Biochemist: The target is a bacterial polymerase beta nucleotidyltransferase domain-containing protein: MKYGLKSIHISKINKVFSEYSQIQKVVLYGSRAKGNFKNGSDIDLTMYGENLELGLLFKIENKLDDLLLAYTIDLSIFNNIDNKSLIEHINRVGICFYTKKRE

The starting binder is a nanobody: DVQLVESGGGLVQAGGSLRLSCAASGFTSDAYIEYWGRQAPGKGREWVSGIGHNGSDIAYASSVKGRFTISRDNAKNTLYLQMNNLKPEDTALYYCARKELGIPTRTYWGQGTQVTVSS

Co-folded model of the target and the binder:
């Protein structure tokens, strides 16, 4: 288990991200990154990459929802975050969850 | 307390129109994304349309593009969905959602409003 998540669940989530070449990396933040999560805690993820648009965000969320995992995944696009406190939190505690494979 | 309240659902004939509203209250953040989703009986949730907090970055699901229009009135803190040329497959519980980008990021859901499109 990593971050309170089974390895098979992490693999399923990352397989969804791997389908989209626009995603360069995905960072985990919040309680699961800090290690103070509870069993019902959300999975807080933010995507890095060029030209990540809102439509892509919702499409990926739908695909993640289709995995039928028992977790709530909160997904965002890092470049669209205006909240300075959130940006500082992500920079301070964020853990790489997914990285695009280089060719 | 934060609240999202949908209205404007109902029964409509195929080809008709409806306008949904989602009134938001109690929110203090200006870092958010708002969107409409829907859920038909026995189906999973499906996103419909989303909009960024400044009224830009608008997205539509392919099944509704060209028929539905999302908008918001910042003064009333209200999200709208204009639905034109409705089809029986649009029948669903329509809900608004607001993703507050923070620590933690939180998504708030309304109770939903039923839209039923008869053939």
């Amino acid at each position: 288990m990593k971050y309170g998540l089974k390895s098979i669940h992490i693999s399923k989530i990352n397989k969804v991200f791997s389908e989209y070449s626009q995603i360069q990396k995905v960072v985990l933040y919040g309680s699961r990154a800090k290690g103070n999560f509870k069993n019902g805690s959300d999975i807080d993820l933010t995507m890095y990459g060029e030209n990540l648009e809102l439509g892509l965000l919702f499409k990926i969320e739908n695909k993640l929802d289709d995995l039928l995992l028992a977790y709530t995944i909160d997904l965002s696009i890092f470049n669209n975050i205006d909240n300075k406190s959130l940006i500082e939190h992500i920079n301070r505690v964020g853990i790489c969850f997914y990285t695009k494979k280089r060719e | 307390d934060v609240q999202l309240v949908e209205s404007g659902g109902g029964l409509v004939q195929a080809g008709g129109s409806l306008r949904l509203s989602c009134a938001a209250s109690g929110f203090t953040s200006d870092a958010y994304i708002e969107y409409w989703g829907r859920q038909a009986p026995g189906k999973g949730r499906e996103w419909v349309s989303g909009i960024g907090h400044n009224g830009s970055d608008i997205a539509y699901a392919s099944s509704v593009k060209g028929r539905f229009t999302i908008s918001r009135d910042n003064a009333k803190n209200t999200l709208y969905l204009q639905m034109n040329n409705l089809k029986p497959e649009d029948t669903a519980l329509y809900y608004c959602a607001r993703k507050e980008l923070g620590i933690p990021t939180r998504t708030y859901w309304g109770q939903g409003t039923q839209v039923t499109v008869s053939s």

Where do they meet?

Structural biologist: Every structure and binding outcome here is a computed prediction, not a measurement. Numbering is sequential along each chain. The nanobody covers the target's helical residues Leu54, Phe58 and Glu61, a strand carrying Asp74 and Leu75, a loop carrying Asp82 and Asn83, and the helix bearing Leu86 and His89. Each design is compared with the parent sequence, meaning the best so far.

Biochemist: What happens with Ile103 to Pro, in the binder's CDR3?

Structural biologist: Ile103 rests against the target's Leu86 and His89. The edit is predicted to be damaging, so Ile stays. The model cannot place this design reliably. Proline may remove useful hydrophobic contact or bend the loop unfavorably.

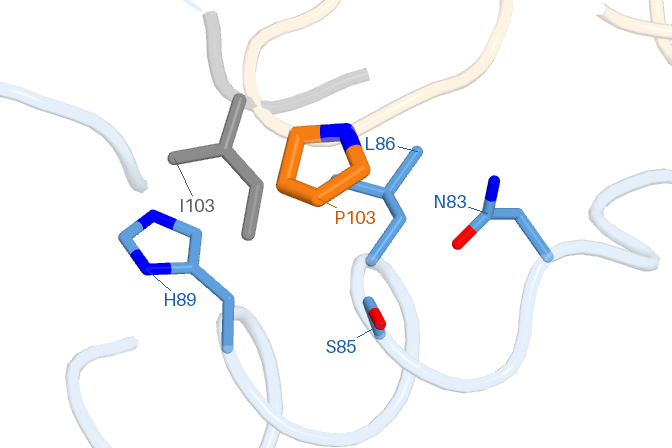
Ile103 to Pro near target Leu86 and His89, with the old side chain gray, the new one orange and target residues blue. These views use one predicted model apiece and draw its polar contacts as dashes; a bond that most other predictions lack is treated as absent in the text.

Biochemist: And Asp57 to Trp, in CDR2?

Structural biologist: Asp57 lies against the target's Leu54. This design comes out behind in the prediction and is dropped. It has no trustworthy bound arrangement, so poor accommodation of the large ring is only a guess.

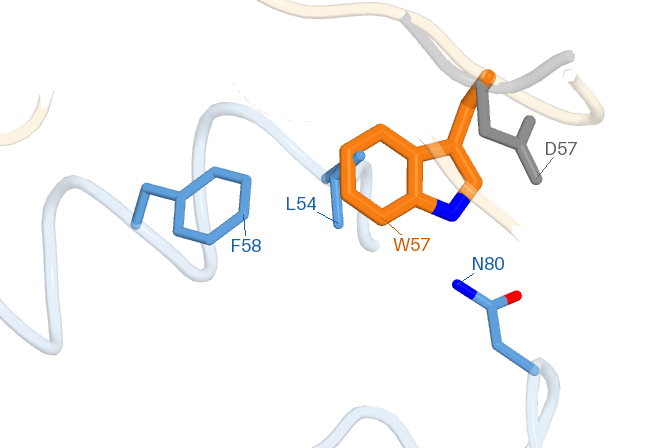
Asp57 to Trp, overlaid on the parent's pose, near target Leu54, Phe58 and Asn80.

Biochemist: What about His53 to Tyr, in the same loop?

Structural biologist: His53 hydrogen-bonds to the target's Asp82. The edit is predicted to be tolerated, without a gain, so His stays. Tyrosine keeps that bond and leans on Asp82, while binder Ile33 picks up target Phe58. Either ring seems able to serve as the donor.

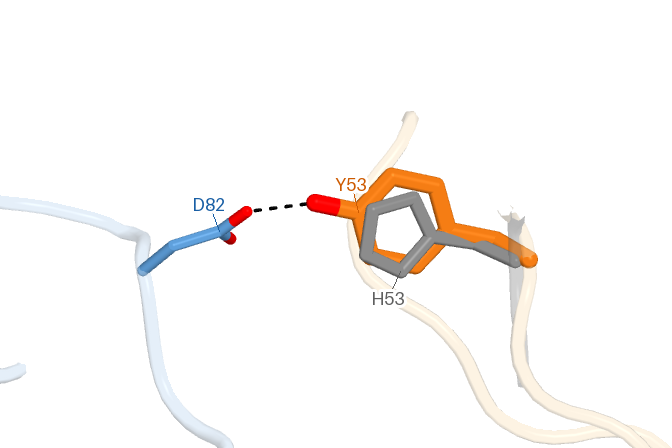
His53 to Tyr beside target Asp82.

Biochemist: Next door, how does Gly52 to Leu fare?

Structural biologist: Gly52 only grazes the target's Leu54. Leucine is predicted to improve binding and enters the parent sequence. It packs against target Asn80, and binder Asp57 gains a hydrogen bond to the backbone of target Leu54. The side chain probably fills space that glycine leaves empty.

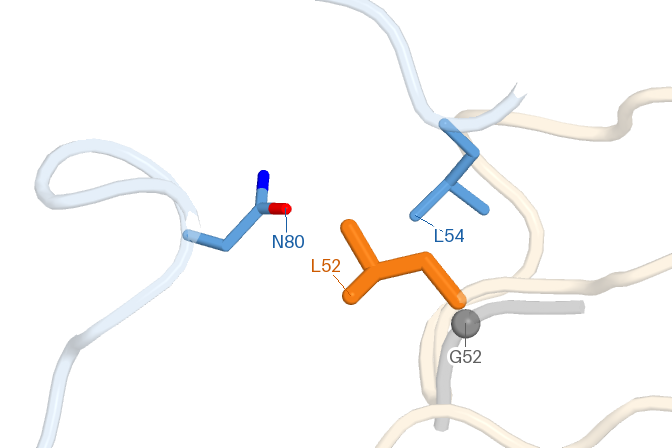
Gly52 to Leu with target Leu54 and Asn80.

Biochemist: What does Tyr35 to Met do in CDR1?

Structural biologist: Tyr35 sits against the target's Phe58. Predicted binding is about the same, and Tyr is kept. Methionine touches the same ring, suggesting that a flexible hydrophobic chain can stand in for an aromatic one here.

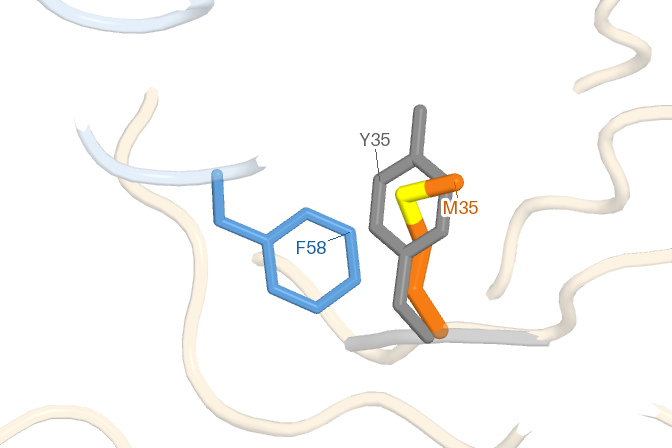
Tyr35 to Met beside target Phe58.

Biochemist: And Ala31 to Ser, also in CDR1?

Structural biologist: Ala31 hardly reaches the target's Asp82. This edit is expected to help and is carried forward. Serine hydrogen-bonds to the Asp82 backbone and settles against both Asp82 and Asn83, so closer engagement of that target loop is the likely benefit.

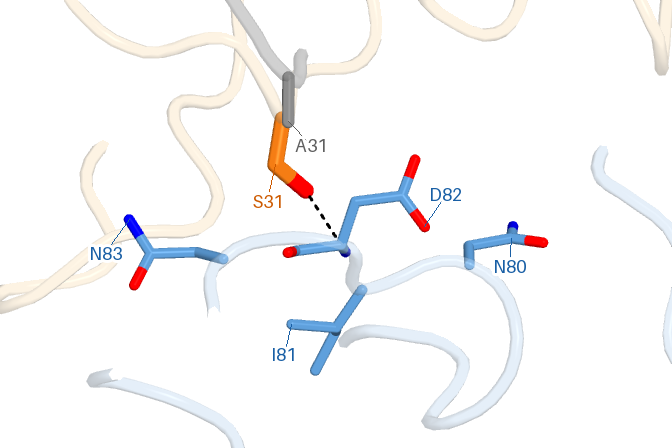
Ala31 to Ser alongside target residues Asn80 through Asn83.

Biochemist: Suppose the binder takes Leu52 to Gln?

Structural biologist: Leu52 presses on the target's Asn80. The design is less likely to bind, by the model, so Leu remains. Glutamine hydrogen-bonds to the Asn80 backbone, and contacts appear elsewhere, but binder Ser31 loses its bond to target Asp82. Nonpolar packing may suit this spot better than an amide that must shed water to bond.

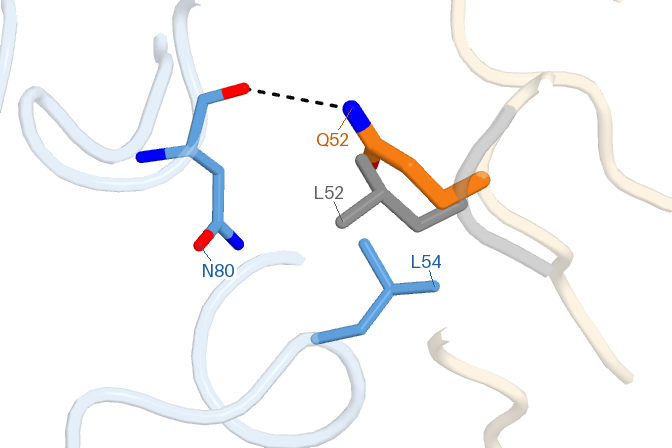
Leu52 to Gln with target Leu54 and Asn80.

Biochemist: What about Thr107 to Lys, in CDR3?

Structural biologist: Thr107 just brushes the target's Asp74. The prediction is essentially unchanged, and the parent sequence keeps Thr. Despite its charge, lysine only skims target Ile73 and Asp74, forming no salt bridge. Binder Leu101 gains contacts with target Ile81 and Asn83, while binder Thr105 loses its hydrogen bond to target Tyr29.

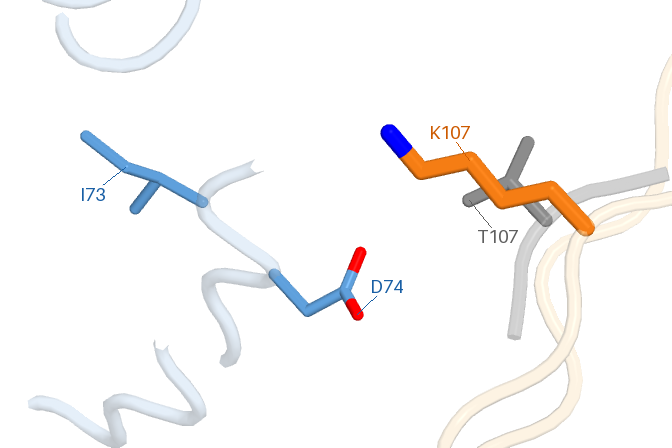
Thr107 to Lys near target Ile73 and Asp74.

Biochemist: How do Leu52 to Glu, His53 to Trp and Leu101 to Tyr behave together?

Structural biologist: Leu52 contacts target Asn80, His53 bonds to target Asp82, and Leu101 in CDR3 lightly touches the target around Ser76 and Ile81. The combination is predicted to impair binding and is set aside. Glu52 hydrogen-bonds to Asn80 and Tyr101 packs against Ser76 and Ile81, but Trp53 finds no stable partner and binder Ser31 loses its bond. A looser hold on Asp82 could be responsible, though no single edit can be blamed.

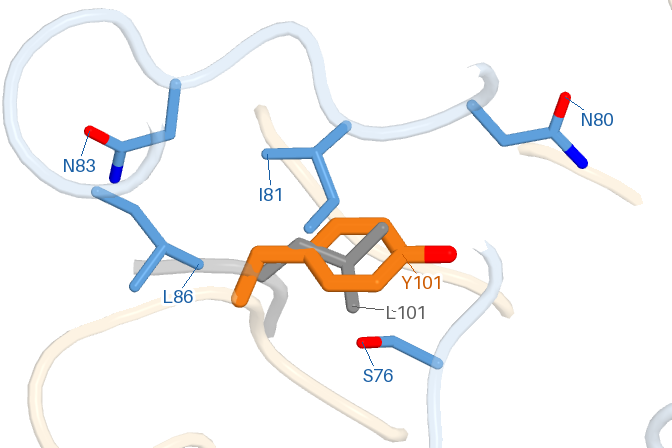
Leu101 to Tyr among target Ser76, Ile81 and Asn83.

Biochemist: And Ser29 to Lys, in CDR1?

Structural biologist: Ser29 makes glancing contact with the target's Asn83. Lysine is expected to hurt, so Ser stays. The new side chain holds no lasting contact. Binder Ser31 gains a bond to the Asn83 backbone, and binder Ile103 leaves target Ser85. These shifts do not clearly explain the result.

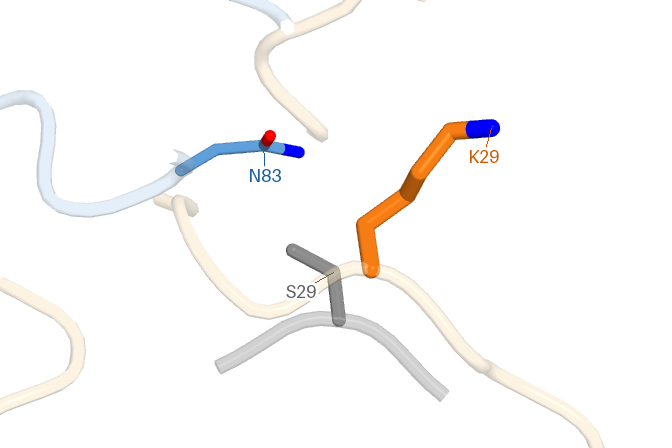
Ser29 to Lys near target Asn83.

Biochemist: What comes of Ile33 to Trp, further along CDR1?

Structural biologist: Ile33 nestles against the target's Leu54 and Phe58. This design comes out far behind in the prediction and is discarded. Tryptophan contacts target Leu57 and Phe58 instead, while binder Ser31 loses its bond to Asp82 and binder Ile103 its contact with Ser85. The bulky ring probably fits poorly against the helix and disturbs the wider interface.

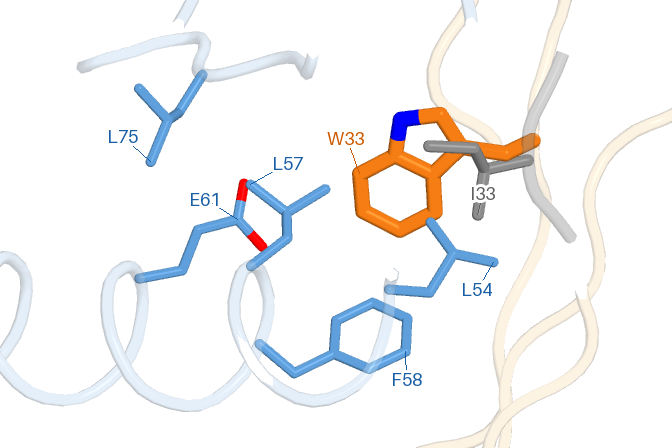
Ile33 to Trp among target Leu54, Leu57 and Phe58.

Biochemist: How about Ser31 to Phe in the binder?

Structural biologist: Ser31 bonds to the target's Asp82 backbone and touches Asp82 and Asn83. The model puts the two designs about level, so Ser is retained. Phenylalanine covers both residues without the hydrogen bond, and binder Leu101 gains a backbone bond to Asn83. Those contacts may compensate for the missing hydroxyl.

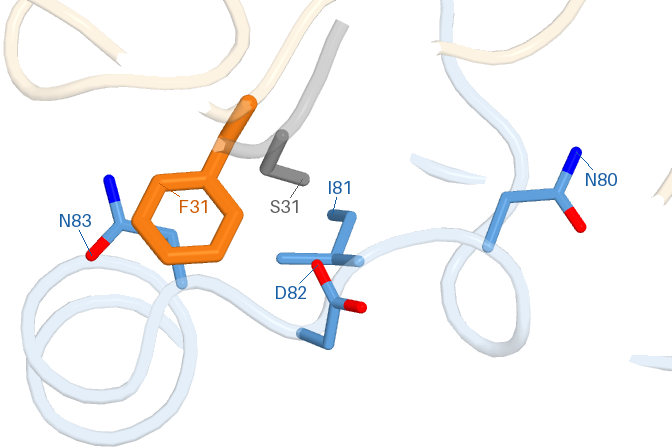
Ser31 to Phe alongside target residues Asn80 through Asn83.

Biochemist: And Thr105 to Ile, in CDR3?

Structural biologist: Thr105 hydrogen-bonds to the target's Tyr29. The edit is predicted to be damaging and is not kept. Isoleucine lies against target Leu86 instead, and binder Ser31 loses its bond to Asp82. The Tyr29 bond also disappears with Thr107 to Lys, at no predicted cost, so its loss alone is an unlikely explanation.

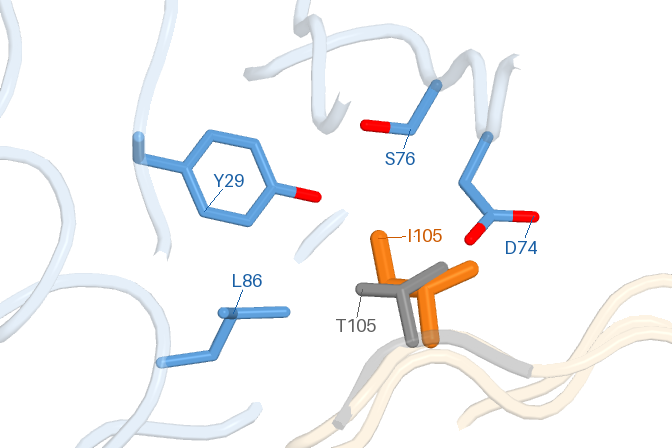
Thr105 to Ile with target Tyr29, Asp74, Ser76 and Leu86.

Biochemist: Back in CDR1, what does Ser31 to Ile do?

Structural biologist: Ser31 engages the target's Asp82 and Asn83. With isoleucine the design is less likely to bind, by the model, and Ser stays. Ile31 packs only against Asn83. Since serine and phenylalanine both pack against Asp82 too, that contact may matter more than the hydrogen bond itself.

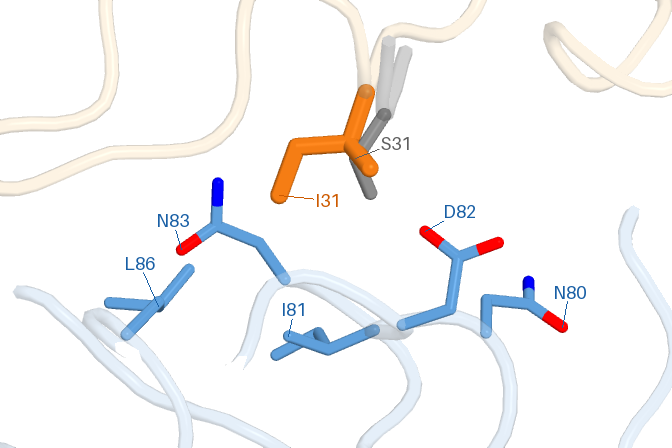
Ser31 to Ile near target Asp82, Asn83 and Leu86.

Biochemist: What about Leu101 to Val, Gly102 to Ile and Thr107 to Arg together, all in CDR3?

Structural biologist: The old residues touch the target only lightly: Leu101 around Ile81, Gly102 at Asn83 and Leu86, and Thr107 at Asp74. The combination is predicted to be advantageous and becomes the parent sequence. Val101 packs against Ile81, Ile102 rests on Asn83, and Arg107 forms a salt bridge with Asp74. These firmer contacts seem to outweigh those lost with target Ser85 and Tyr29, but the credit cannot be assigned to one edit.

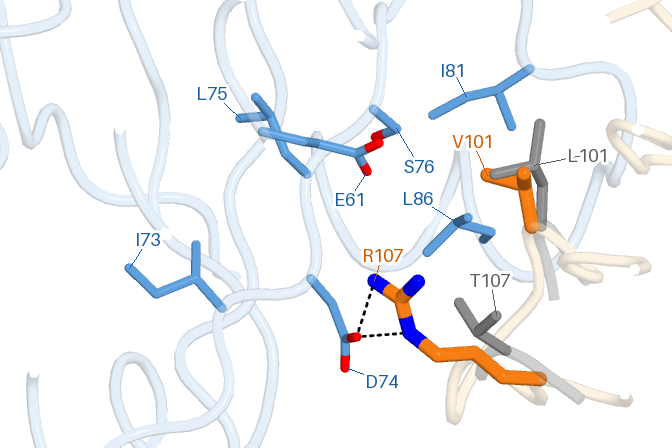
Leu101 to Val and Thr107 to Arg near target Asp74, Ser76 and Ile81.

Biochemist: And His53 to Glu, in CDR2?

Structural biologist: His53 leans on the target's Asp82 and hydrogen-bonds to it. Glutamate is predicted to impair binding, so His remains. The edit puts a negative charge close to Asp82, making repulsion the likely cause. Binder Leu52 also gains contact with target Leu54, while binder Asp57 leaves target Glu53.

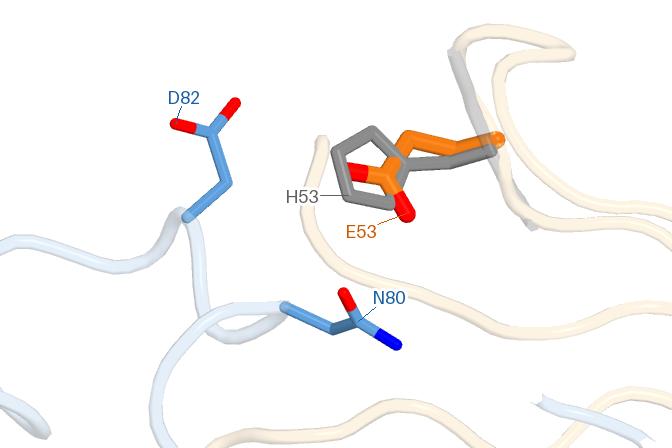
His53 to Glu with target Asn80 and Asp82.

Biochemist: How does the binder respond to Arg107 to Lys?

Structural biologist: Arg107 pairs with the target's Asp74. The edit is predicted to be tolerated, with no advantage, so Arg is kept. Lysine now makes the salt bridge too. It does not in the earlier design, which suggests that the rest of CDR3 influences whether the charge reaches its partner.

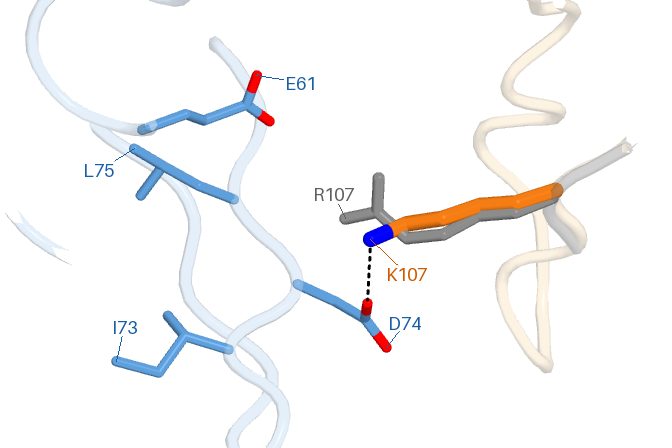
Arg107 to Lys near target Glu61, Ile73, Asp74 and Leu75.

Biochemist: What about Ile103 to Leu, in the same loop?

Structural biologist: Ile103 still lies on the target's Leu86 and His89. Predicted binding hardly moves, and Ile stays. Leucine keeps His89 and trades Leu86 for target Tyr29. This patch apparently accepts either branched hydrophobic side chain, though not proline.

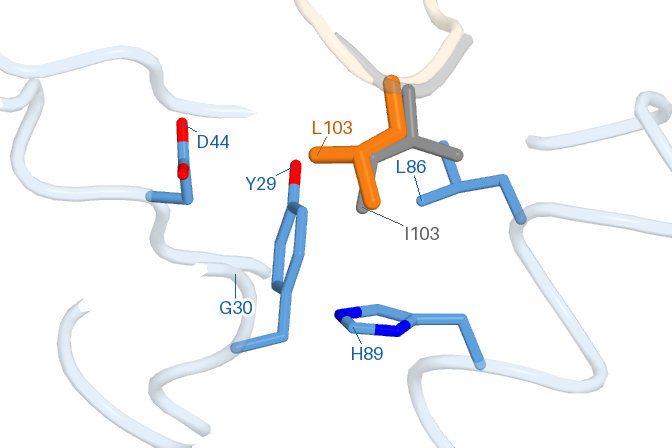
Ile103 to Leu among target Tyr29, Leu86 and His89.

Biochemist: And Asp57 to Met, in CDR2?

Structural biologist: Asp57 now touches the target's Glu53 and Leu54 and hydrogen-bonds to the Leu54 backbone. Methionine is expected to hurt and is not adopted. It contacts target Leu54 and Asn80 but lacks the bond. As tryptophan also falls behind, a short hydrogen-bond acceptor probably suits this helix end better than a larger hydrophobic group.

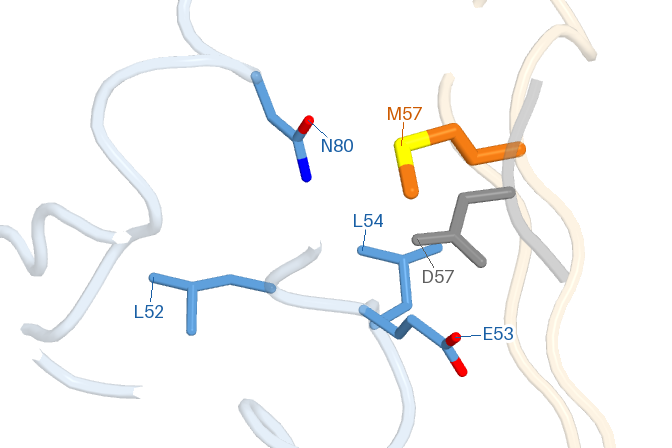
Asp57 to Met with target Leu52, Glu53, Leu54 and Asn80.

Biochemist: Which design is best overall?

Structural biologist: The one carrying Ala31 to Ser, Gly52 to Leu, Leu101 to Val, Gly102 to Ile and Thr107 to Arg. It comes out far ahead of the start in the prediction, with a confidently modelled interface. Its sequence is: DVQLVESGGGLVQAGGSLRLSCAASGFTSDSYIEYWGRQAPGKGREWVSGILHNGSDIAYASSVKGRFTISRDNAKNTLYLQMNNLKPEDTALYYCARKEVIIPTRRYWGQGTQVTVSS

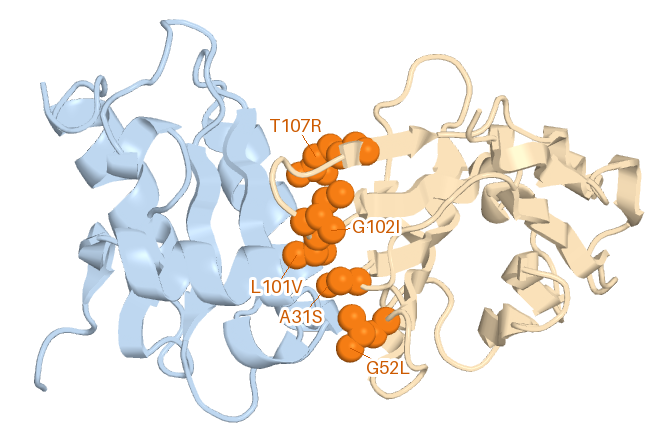
The whole final complex, with the target pale blue, the binder pale orange and side chains that differ from the start as orange spheres.

Biochemist: So what does this target want from a binder?

Structural biologist: The predictions favor hydrophobic cover over target Leu54 and Phe58, supplied by binder Ile33, Tyr35, Trp47 and Ala59, with Met acceptable at 35. They favor Asp57 against the backbone of target Leu54, and nonpolar Leu52 against target Asn80. At target Asp82, they prefer a ring that donates a hydrogen bond at binder position 53, His or Tyr, and a residue at 31 that also covers Asn83, Ser or Phe.

In CDR3, the favored design sets Val101 and Ile102 against target Ile81 and Asn83, and Arg107 against target Asp74, though their benefit is seen only as a group. Lys serves as well at 107, and either Ile or Leu at 103 covers target His89. Binder Lys99 pairs with target Glu61 and bonds to the Leu75 backbone, but like Trp47 and Ala59 it is never varied.

On the binder, the predictions argue most strongly against Trp at 33. They also disfavor Pro at 103, negative charge at 53, large hydrophobic residues at 57, Gln at 52, Lys at 29, and Ile at 31 or 105.